# Minibinder variants against a clostridial HicB-like antitoxin

The target was the HicB-like antitoxin of toxin-antitoxin system domain-containing protein from Clostridia.

Target sequence: MYESNYIFPAIIEYLGEKDYNVSFVDLNIMTYGQSLAEAFDMAEDALKLEIFDLYSDKLEIPKATDVKDITVKEGQTLILVKVKLMDILKEYDNKAVKKTLTIPSWLDKLGDEHKVNYSQILQEALKEKFKVN

Starting minibinder, 76 residues: MSEKEKAIAEIEQLLKEIDELIKQLDAEKDPKKRKDLGKQIRKRIHRIFKLINAYNIDPNPYRPEFAKTWKVVASN

All structures and binding effects here were computed, and would need to be confirmed by experiment.

## R42F

The R42F mutant, altered in helix 2, was expected to be a weaker binder than the starting design, which remained the incumbent. Arginine had formed salt bridges with target D45 and E91 and a hydrogen bond to target Y92. Phenylalanine can supply neither kind of bond, a likely reason for the loss, although the mutant could not be placed reliably on the target.

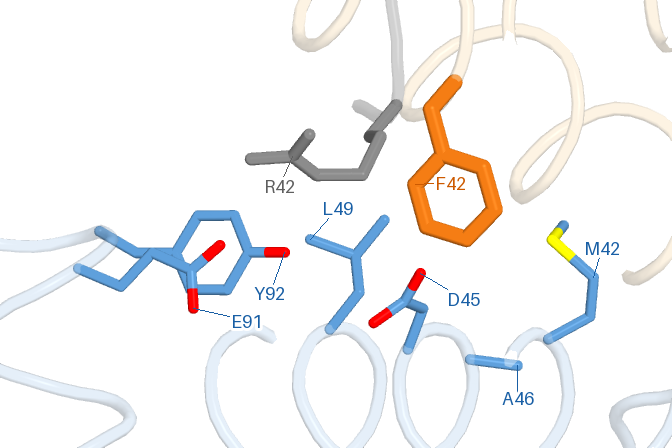
R42F near target D45, E91 and Y92, with the old side chain gray, the new one orange and target residues blue. In every panel, a dashed line is a polar contact in that particular model; the text goes by what most predictions agree on, which may be fewer bonds.

## V73S

V73S, in helix 3, left predicted binding about the same and was not kept. Neither valine nor serine held a consistent contact with the target. Binder W70 gained packing against target D45, while binder F66 and W70 both lost theirs against target Y32.

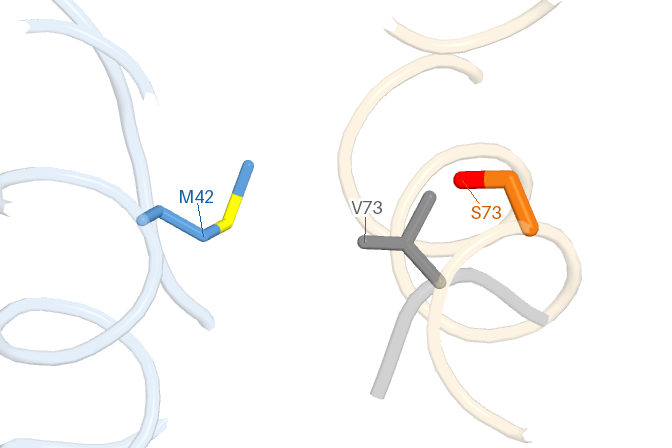
V73S shown with target M42.

## N53V

With N53V in helix 2, the design was expected to be a stronger binder and became the incumbent. Asparagine had rested against target N28 and hydrogen-bonded to its backbone. Valine gave up that bond but extended the packing to target I29 and M30. These nonpolar strand residues probably suited a small hydrophobic side chain better than an amide.

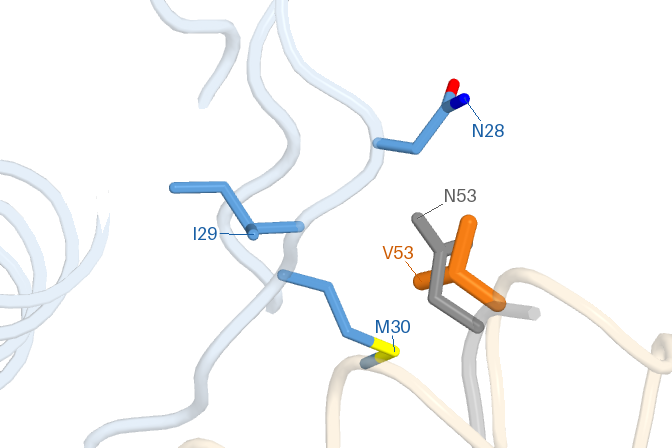
N53V beside target N28, I29 and M30.

## H46Y

H46Y, also in helix 2, was expected to give a much weaker binder and was dropped. Histidine had sat among target I29, A46, L49 and E50, hydrogen-bonding to E50. Tyrosine kept target A46 and L49 but left I29 and E50, bonding to target D45 instead. The longer side chain apparently could not reproduce histidine's link to E50.

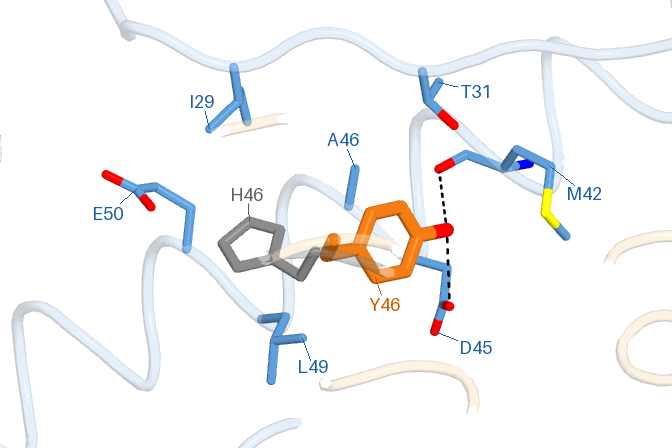
H46Y among target I29, D45, A46, L49 and E50.

## W70Y

The helix 3 mutant W70Y was expected to bind about as well as the incumbent, which stayed in place. Tryptophan had packed against target Y32, E38 and M42 and hydrogen-bonded to the Y32 backbone. Tyrosine retained only M42, and binder K39 lost its packing against target Y92. The contacts did not explain why these losses cost so little.

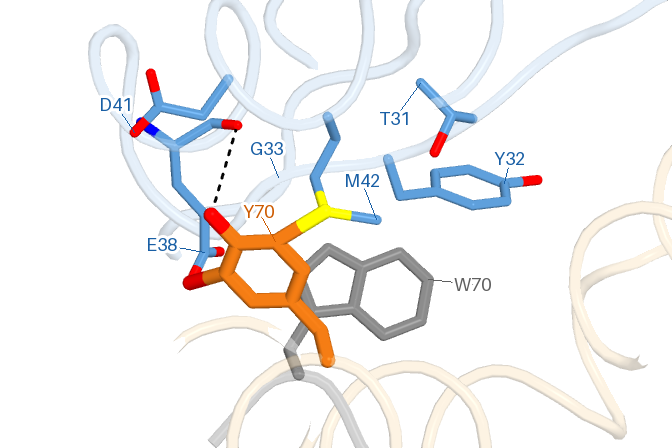
W70Y with target Y32, E38 and M42.

## R63K

R63K, in helix 3, was expected to make a much stronger binder, and it joined N53V in the incumbent. Arginine had engaged only target D19, through packing and a salt bridge. Lysine preserved the bridge, added a hydrogen bond to target N21 and lay against target Y32. Binder P59 and A67 also gained packing against target M30 and Q34, respectively. The slimmer cation seemed to fit these strands better, perhaps letting its neighbours settle closer.

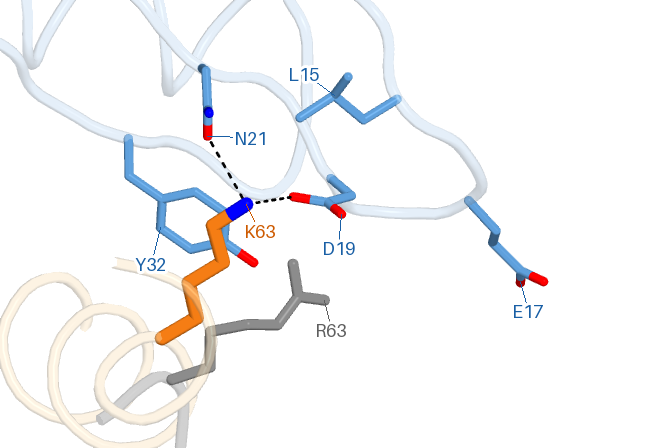
R63K near target D19, N21 and Y32.

## H46I

The H46I mutant was expected to be a much weaker binder and was set aside. Isoleucine still touched target A46 and L49, but lost the packing against target I29 and E50 and the hydrogen bonds to the E50 side chain and backbone. Elsewhere, binder P59 left target M30 and binder W70 lost its bond to target Y32, although binder F49 gained target M42. As with tyrosine, losing E50 was a plausible cause.

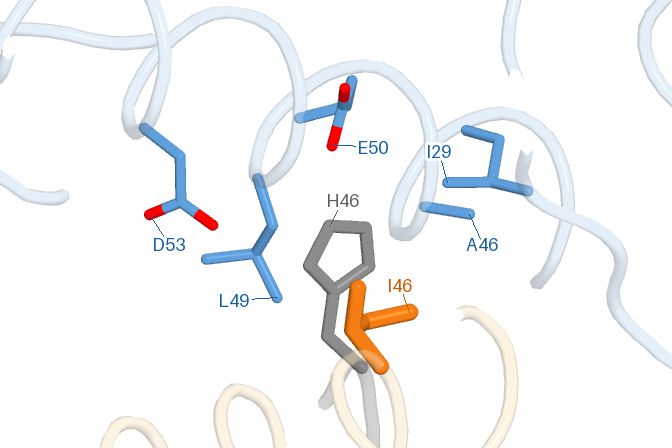
H46I among target I29, A46, L49 and E50.

## F49V

A much weaker binder was also expected from F49V in helix 2, so the incumbent stood. Phenylalanine had covered target M30 and T31, whereas valine reached only M30. Binder H46 lost its packing against target I29 and A46 while gaining a hydrogen bond to target D53, and binder K39 came away from target Y92. This disturbance along helix 2 may have mattered more than the missing ring.

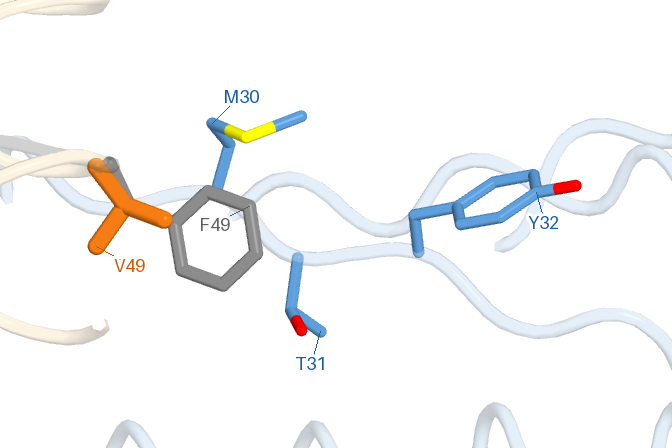
F49V beside target M30, T31 and Y32.

## K63I

K63I was expected to yield a much weaker binder, and lysine was retained. Isoleucine kept the packing against target Y32 but could form neither the salt bridge to target D19 nor the hydrogen bond to target N21. Binder P59 also lost target M30. Taken with the arginine result, this suggested that the site favored a positive charge with lysine's particular shape and reach.

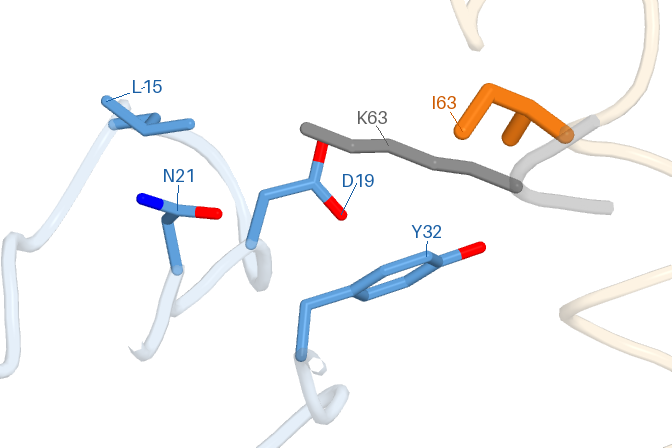
K63I near target D19, N21 and Y32.

## K43M

With K43M in helix 2, expected binding was essentially unchanged, and the mutation was not adopted. Lysine had leaned on target Y92, while methionine only grazed target L49 and F52. Neither the charge nor the tyrosine contact appeared to contribute much here.

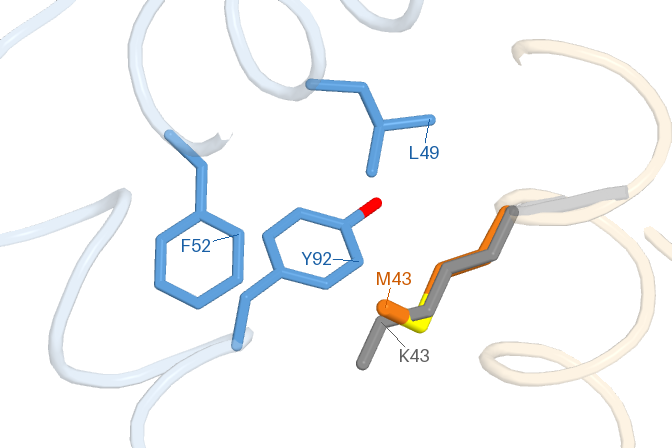
K43M with target L49, F52 and Y92.

## F49G

The F49G mutant was expected to be a stronger binder and became the incumbent, carrying N53V and R63K with it. Glycine gave up the ring's packing and only brushed target M30, but binder I52 and F66 now packed against that methionine, and binder R42 against target D45. In exchange, binder P59 left target M30 and binder W70 lost its bond to the target Y32 backbone.

Removing the side chain may have let neighbouring residues close around target M30. Valine, by this reading, had been too small to replace the ring yet bulky enough to block the rearrangement.

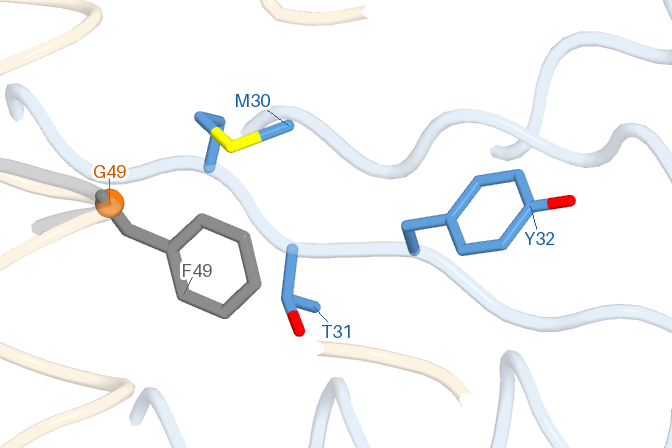
F49G beside target M30, T31 and Y32.

## H46L

H46L was expected to produce a much weaker binder and was rejected. Leucine packed against the same target residues as histidine, I29, A46, L49 and E50, but made no hydrogen bonds to E50. That pointed to polar bonding as the feature all three replacements had lacked. Indirect effects may have contributed, since binder R42 lost its bonds to target E91 and Y92, and binder F66 left target M30.

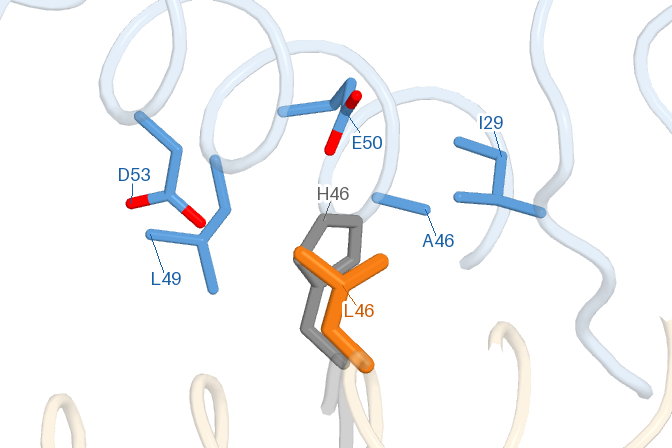
H46L among target I29, A46, L49 and E50.

## V73I

Neither a stronger nor a weaker binder was expected from V73I, and valine stayed. In this incumbent, binder V73 lay against target D41, M42 and D45. Isoleucine touched only D45, which suggested that the other contacts were worth little.

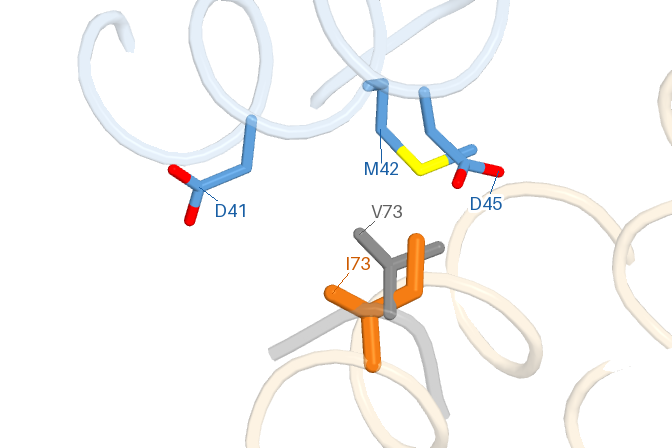
V73I near target D41, M42 and D45.

## F66I

The helix 3 mutation F66I was expected to give a weaker binder and was not carried forward. Phenylalanine had spanned target M30, T31 and Y32, whereas isoleucine made only glancing contact with target M42. Binder W70 and V73 also lost interactions with target D41. Gains elsewhere, including a hydrogen bond from binder K71 to target Q34, did not compensate. The broad ring probably covered the strand in a way that a shorter, branched side chain could not.

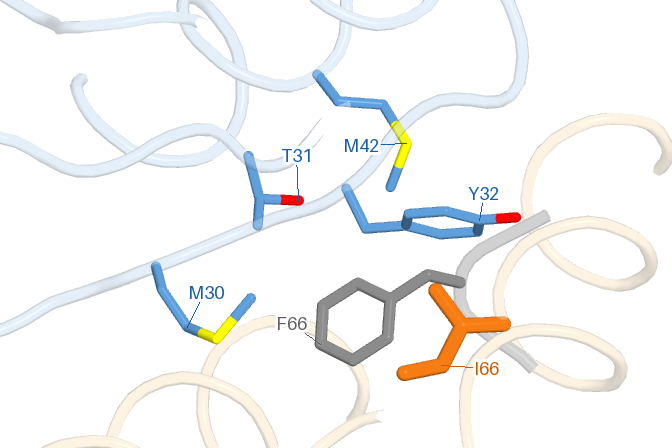
F66I with target M30, T31, Y32 and M42.

## V73F

The V73F mutant was expected to be a comparable binder and did not displace the incumbent. Of valine's target partners, phenylalanine kept only D41, and binder R42 stopped packing against target D45. The extra hydrophobic bulk brought no evident benefit.

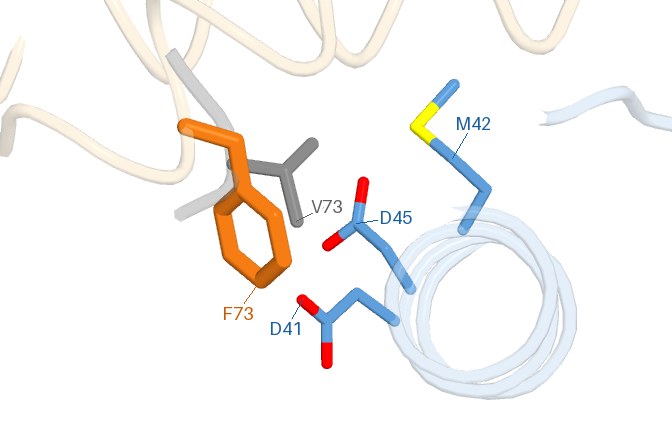
V73F near target D41, M42 and D45.

## V73K

V73K likewise left expected binding about level and was not kept. Lysine gave up target D41 and M42 and formed a salt bridge with target D45, while binder R42 lost both its bridge and its packing there. One cation seemed simply to have replaced another at the same carboxylate.

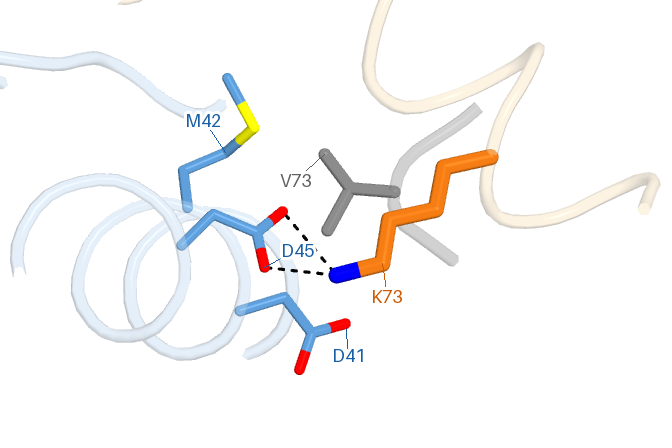
V73K near target D41, M42 and D45.

## The final design and what the target favored

The best design combined F49G, N53V and R63K. It was expected to be a much stronger binder than the start, and its interface was modelled with confidence.

Final sequence: MSEKEKAIAEIEQLLKEIDELIKQLDAEKDPKKRKDLGKQIRKRIHRIGKLIVAYNIDPNPYKPEFAKTWKVVASN

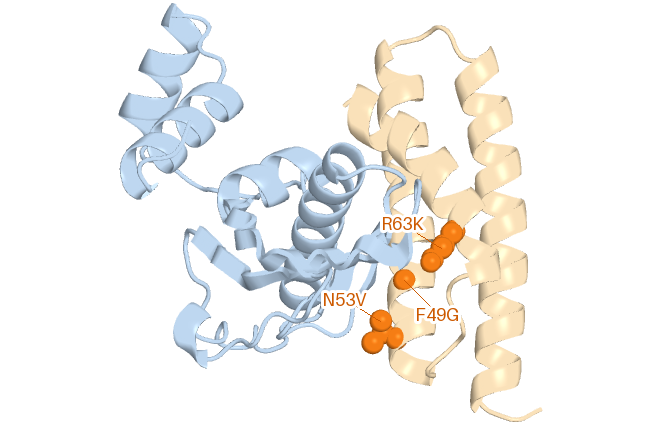
The final complex, with the target pale blue, the binder pale orange and the side chains that differ from the start as orange spheres.

Against the target's acidic helical surface, the predictions favored polar anchors on binder helix 2: histidine at 46, hydrogen-bonded to target E50, and arginine at 42, bridging target D45 and E91. Against the strands, they favored lysine at binder position 63 for target D19, N21 and Y32, with valine at 53 and phenylalanine at 66 packed around target M30. Glycine was the best residue tried at binder position 49, probably because it left room for that packing.

Binder positions 43 and 73 tolerated the substitutions tried, and 70 accepted tyrosine for tryptophan. The predictions argued against replacing binder H46, putting hydrophobic residues in place of the charges at 42 and 63, and using valine at 49 or isoleucine at 66.